# Mutations at the interface of a minibinder and a Cenarchaeum methyltransferase

A tyrosine in a loop is the most distinctive residue of this site on the methylated-DNA--[protein]-cysteine S-methyltransferase from unclassified Cenarchaeum. A proline and an isoleucine share its loop, and a nearby helix presents both charged and nonpolar side chains. An 82-residue minibinder spans the two surfaces. All structures and binding effects described here are computational predictions, with no experimental measurement behind them.

Target sequence: MNNAERVYKKLMEVPSGMVVSYGELARAAGMVNGSRAVGRIMSRNPYPGIVPCHRVIMSDGKLGGYGYGGTNVKANMLQKEGVPIEGNRVRDKTRIYYFPD

Starting design: QKIKDLSKEEKLKLLENLKKEAEENEKKGNKKKKAQEIINRFAKAVKEIFGEKQLNSHLNFIKMIGLKEAISIIIMAFKQMQ

Folding the sequences together gives this model.
Amino acid sequence: MNNAERVYKKLMEVPSGMVVSYGELARAAGMVNGSRAVGRIMSRNPYPGIVPCHRVIMSDGKLGGYGYGGTNVKANMLQKEGVPIEGNRVRDKTRIYYFPD
Amino acid sequence: QKIKDLSKEEKLKLLENLKKEAEENEKKGNKKKKAQEIINRFAKAVKEIFGEKQLNSHLNFIKMIGLKEAISIIIMAFKQMQ
């Protein structure tokens, strides 16, 4: 199983209404210092909205970029899922998903 | 037949059968013509079941992760759409 497959499988575990950091997703996929690699893997997702790469955010709560229409589109998708967005940031820490080990 | 008109159970079966065909083709030497046929049917199914967005490329994703693995990810997504 390659890194991209592990990342997408873990991403599918993140429920609607929650978000996950690039770093936590990389960690759960078994990647060492993998945040940038996860970003590249997310940018190649051909199924935006179906495979939920919009749920992946920066560790400080910033949404970051979204190659399927920009950060506003990402914010709108998260808001529709019930995630409060303030200044392109998720501030509600209860929305941050951590994989069980 | 129109895939969008199938029941949830029928759509899932269609996706599982595509995955099985991809696995079998891989074991039989991974013939390019058969793989492309499966890719085309997979792309059609995703479009009709999920309303696929424009500008996506299935080929780059399949190259990155594998054909049967890509179908597996979509099966997981479909199961979550309850």

In the starting model, the binder's Phe42, Val46, His58, Phe61 and Ile74 gather around that tyrosine, target Tyr47. Binder helices 3 and 4 also cover the target helix bearing Ala4, Glu5, Tyr8, Lys9 and Met12. Each step mutates the running best and is judged against it.

## Ser72Glu

With Ser72Glu, in binder helix 4, the design is expected to be a much stronger binder. The serine has no stable partner, whereas the longer, negatively charged glutamate forms a salt bridge with target Lys9. It also comes near target Glu5, but the attraction apparently outweighs the repulsion between the two acids. The mutation is carried forward.

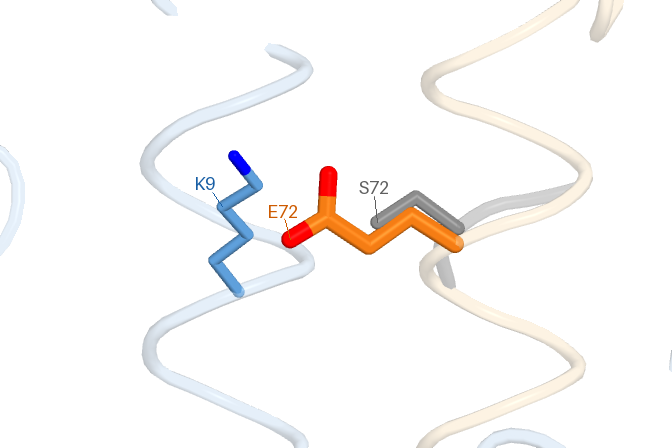
Ser72Glu beside target Lys9, with the old side chain in gray, the new one in orange and the target in blue. The close-ups each come from a single predicted structure, whose polar contacts are dashed; only those that persist from model to model count as bonds in the text.

## Met64Gln

Met64Gln, in helix 3, is expected to give a weaker binder and is dropped. Both residues make a backbone hydrogen bond to target Asn2 and rest against Ala4 and Arg44, but only methionine also meets target Tyr8. A polar amide probably suits that ring less well than a thioether does. Nearby, binder Ile65 picks up contact with Tyr8, while binder Ile73 parts from target Met12.

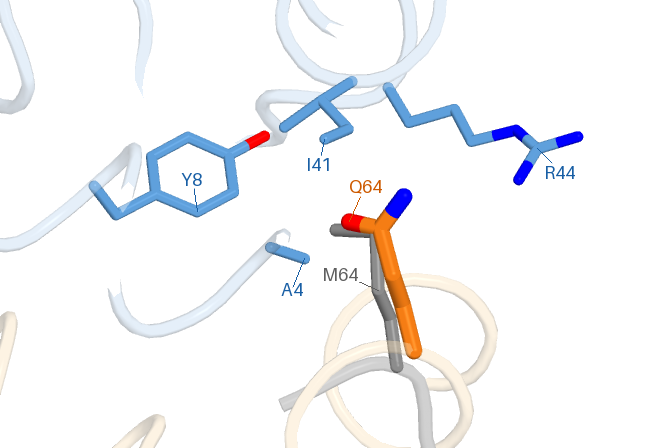
Met64Gln with target Ala4, Tyr8, Ile41 and Arg44.

## Glu69Ser

A stronger binder is expected from Glu69Ser, in helix 4. The glutamate lies against target Glu5, placing two negative charges together. Serine stays in contact and offers its hydroxyl for a hydrogen bond to Glu5, so the gain plausibly comes from exchanging repulsion for attraction. Ser69 joins Glu72 in the running best.

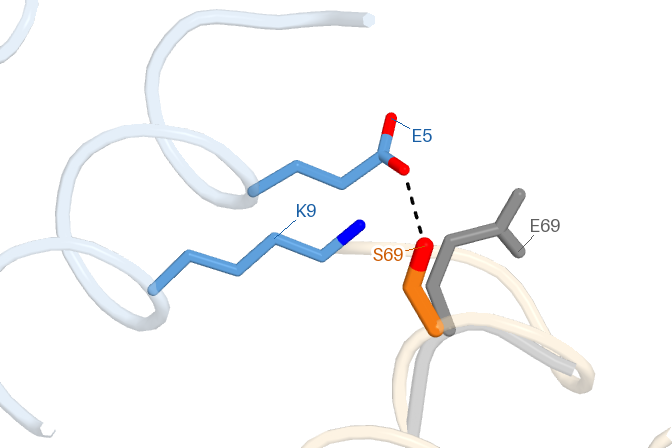
Glu69Ser with target Glu5 and Lys9.

## Gln80Glu

Gln80Glu, near the end of helix 4, leaves predicted binding essentially unchanged. Glutamine hydrogen-bonds to the backbone of target Met12, while glutamate instead forms a salt bridge with target Arg55. One polar interaction seems to replace another of similar value, and Gln80 stays.

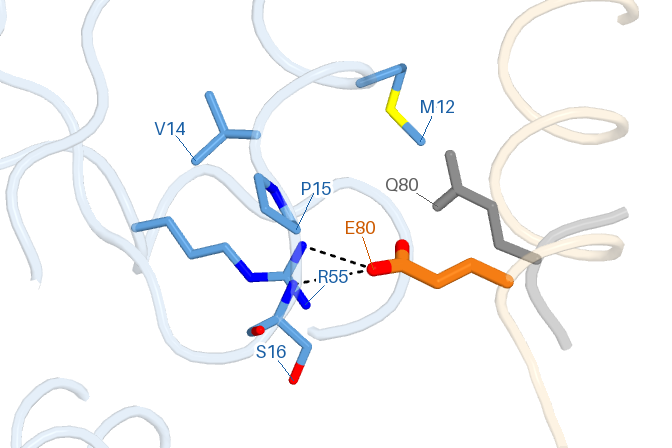
Gln80Glu with target Met12, Val14, Pro15, Ser16 and Arg55.

## Ile74Val

The Ile74Val variant, altered in helix 4, is expected to be a weaker binder. Either side chain touches target Tyr47, so the partners alone do not explain the difference. Valine is one carbon smaller and may fill the space beside the ring less completely. Ile74 is retained.

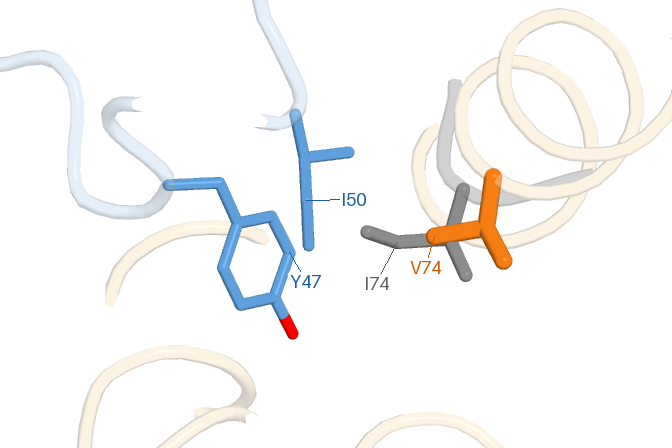
Ile74Val with target Tyr47 and Ile50.

## Phe50Leu and Ile65His

Together, Phe50Leu in helix 2 and Ile65His in helix 3 are expected to make a much weaker binder. Beforehand, binder Phe50 leans on target Ile50, and binder Ile65 on target Ala4 and Glu5. The variant cannot be placed reliably on the target, so its contacts are unknown. Shrinking one nonpolar side chain and making the other more polar could each disturb packing, but their effects cannot be separated here. Neither is kept.

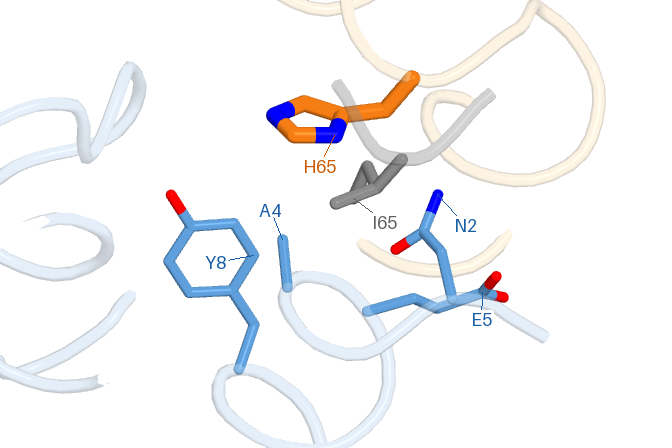
Ile65His with target Asn2, Ala4, Glu5 and Tyr8.

## Ile65Leu

Ile65Leu alone is expected to yield a much weaker binder. Leucine preserves the contacts with target Ala4 and Glu5 and adds Tyr8, but binder Met64 loses its contact with Ala4, and binder Glu72 sits close to the like charge of Glu5. Because the two residues are isomers, the result suggests that shape matters here: moving the branch point may shift how the neighbouring side chains sit. Isoleucine remains.

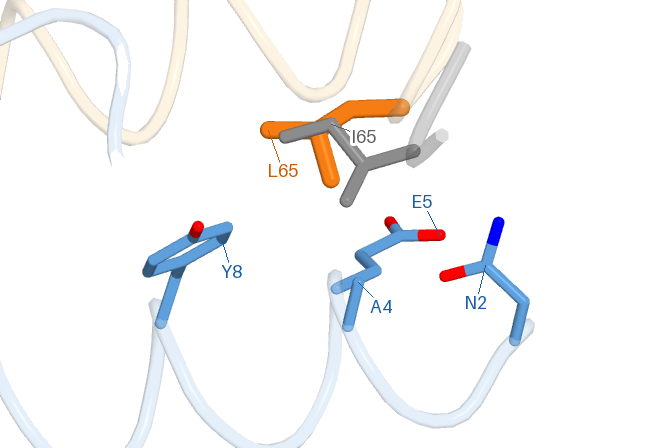
Ile65Leu with target Asn2, Ala4, Glu5 and Tyr8.

## Ile65Lys and Gln80Val

For Ile65Lys combined with Gln80Val, the expectation is a far weaker binder, and both are discarded. No dependable arrangement of the complex emerges. Lysine brings a long, charged chain to the place where isoleucine meets target Ala4 and Glu5, and valine's side chain cannot reproduce glutamine's hydrogen bond to the target Met12 backbone. Either mutation could contribute.

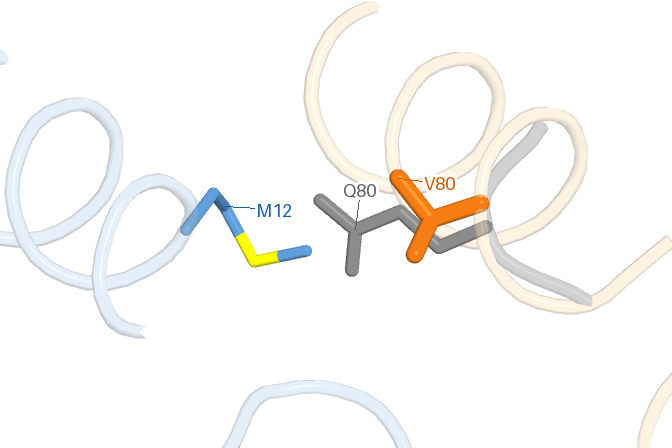
Gln80Val near target Met12, with the variant superimposed on the earlier design's pose.

## Met76Val

After Met76Val, in helix 4, the design is expected to bind about as well as before. Valine, like methionine, lies against target Met12, which suggests that a shorter nonpolar side chain suffices for this contact. With no clear gain, the running best keeps Met76.

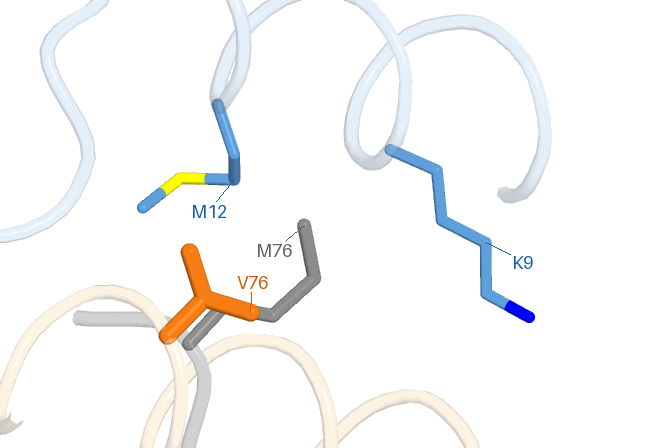
Met76Val with target Lys9 and Met12.

## Ile65Phe

A much weaker binder is expected when Ile65Phe is introduced. The model no longer settles on a trustworthy binding position. Phenylalanine is hydrophobic, but its broad, rigid ring probably cannot match the fit of isoleucine against target Ala4 and Glu5. The mutation is set aside.

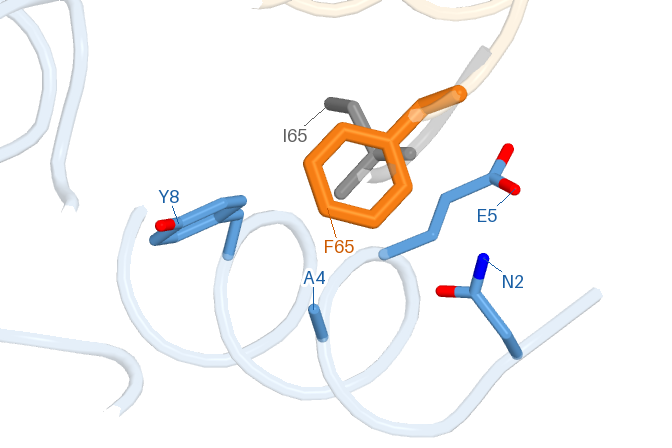
Ile65Phe with target Asn2, Ala4, Glu5 and Tyr8.

## Ile73Tyr

Ile73Tyr, in helix 4, is expected to produce a far weaker binder and is not adopted. Isoleucine nestles among target Tyr8, Lys9 and Met12, whereas with tyrosine the binder's placement becomes uncertain. A likely reading is that the large phenolic side chain does not fit where the two helices meet.

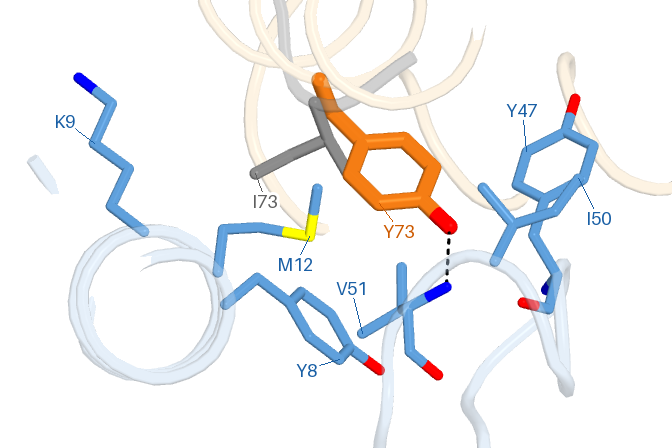
Ile73Tyr with target Tyr8, Lys9, Met12, Tyr47, Ile50 and Val51.

## Ile65Ala

The Ile65Ala variant is expected to be a much weaker binder, so the running best stands. Alanine removes most of the side chain that touches target Ala4 and Glu5, and the resulting complex is too uncertain to interpret. Since smaller, larger and isomeric replacements all fare badly, this position appears to need both the volume and the β-branched shape of isoleucine.

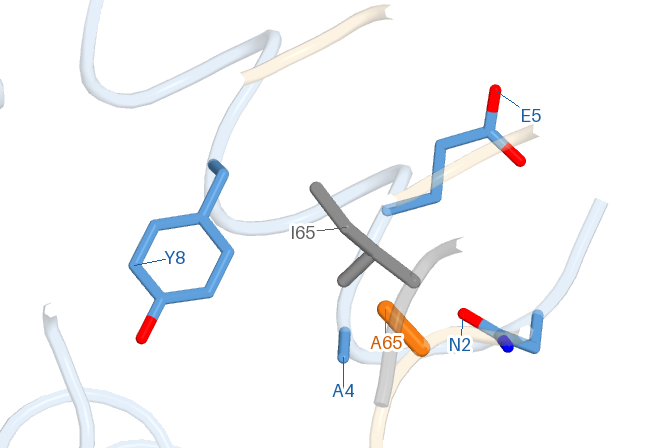
Ile65Ala with target Asn2, Ala4, Glu5 and Tyr8.

## Val46Trp

With Val46Trp, in helix 2, a weaker binder is expected. Valine touches target Tyr47, and tryptophan reaches both Tyr47 and Ile50. Across the interface, however, binder Met64 separates from target Ala4. The bulky indole may gain its local contact at the expense of the overall fit, and it is not retained.

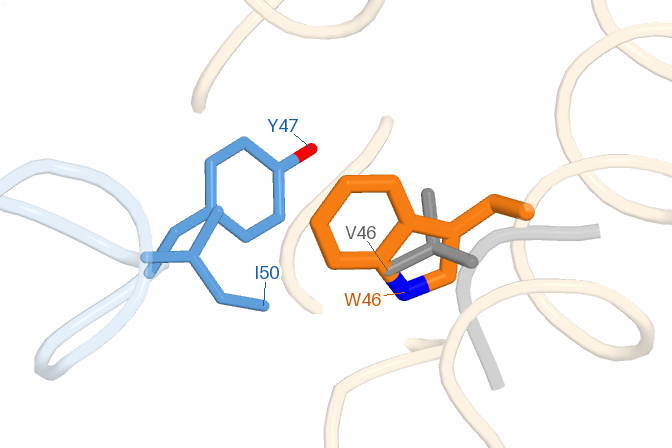
Val46Trp with target Tyr47 and Ile50.

## Ala35Glu and Val46Met

Ala35Glu and Val46Met, both in helix 2, are together expected to make a much stronger binder. Binder position 35 has no lasting contact with the target before or after. Methionine maintains valine's contact with target Tyr47, and binder Glu52, in a loop, now also lies against that ring. A flexible methionine may adapt to the tyrosine better than a short valine or a bulky tryptophan, while Glu35 could act indirectly, through the binder's charge or helix stability. Neither can be credited alone, and both enter the running best.

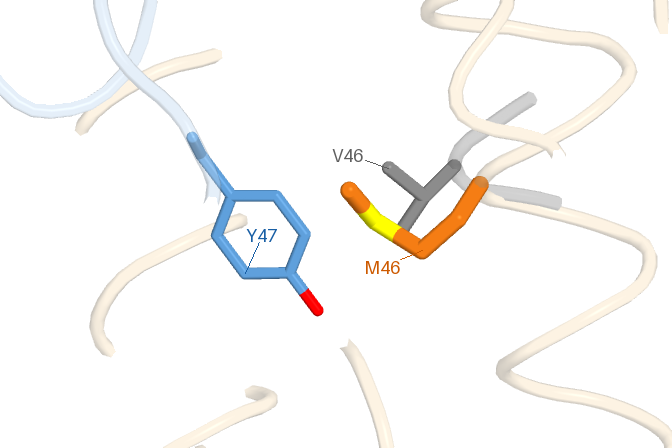
Val46Met with target Tyr47.

## Ala77Phe

Ala77Phe, in helix 4, is expected to give a far weaker binder. Both residues touch target Ile50, but the surroundings rearrange. Binder Phe50 and Glu52 lose that isoleucine, and binder Met64 loses target Ala4. New contacts from binder Ser57, Ile65 and Ile74, to target Tyr47, Tyr8 and Ile50 respectively, evidently do not compensate. The ring seems to crowd a space that suits a methyl group, and Ala77 stays.

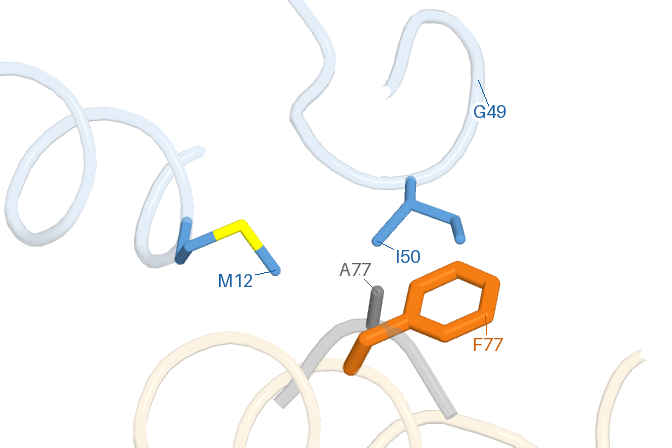
Ala77Phe with target Met12, Gly49 and Ile50.

## His58Trp

The design carrying His58Trp, in helix 3, is expected to be a much weaker binder. Histidine both rests against target Tyr47 and hydrogen-bonds to it, while tryptophan keeps only the packing. Binder Met46 and Glu52 also lose Tyr47, and binder Phe50 loses target Ile50. The missing hydrogen bond and the extra bulk probably both matter. The mutation is rejected.

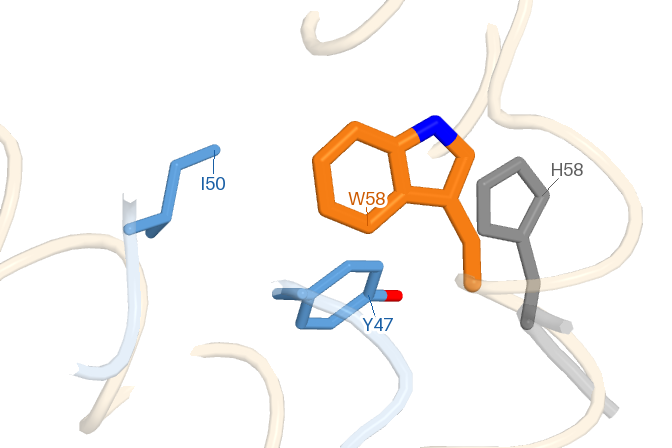
His58Trp with target Tyr47 and Ile50.

## The final design

The best design overall carries Ala35Glu, Val46Met, Glu69Ser and Ser72Glu. It is expected to be a much stronger binder than the starting design, and its interface is modelled with confidence.

Final sequence: QKIKDLSKEEKLKLLENLKKEAEENEKKGNKKKKEQEIINRFAKAMKEIFGEKQLNSHLNFIKMIGLKSAIEIIIMAFKQMQ

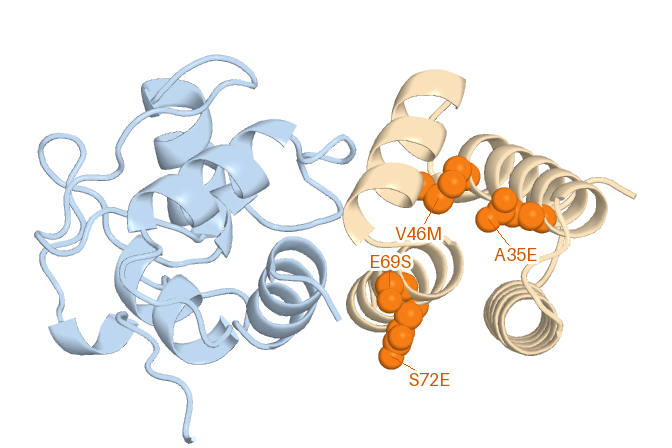
The whole final complex, with the target in pale blue, the binder in pale orange and the side chains that differ from the start as orange spheres.

## What this target asks of a binder

Around target Tyr47, the predictions favor a closely fitted enclosure: a hydrogen-bonding histidine at binder position 58, with Phe61, Ile74, Glu52 and Met46, the last supported only in combination with Glu35. Target Ile50 is covered by binder Phe50, Glu52 and the small Ala77.

Along the target helix, they favor nonpolar packing from binder Met64, Ile73 and especially Ile65, where no replacement tried is tolerated. The charged pair on that helix is best met by an acid at binder position 72, opposite target Lys9, and a small neutral hydroxyl at position 69, which in the final model hydrogen-bonds to both Glu5 and Lys9. Binder positions 76 and 80 allow some latitude, accepting valine and glutamate respectively.

The predictions argue against an acid at binder position 69, a polar amide at 64, a shorter side chain at 74, and larger aromatic rings at 46, 58, 65, 73 or 77. On this surface, matching shape and charge is expected to do more for binding than adding bulk.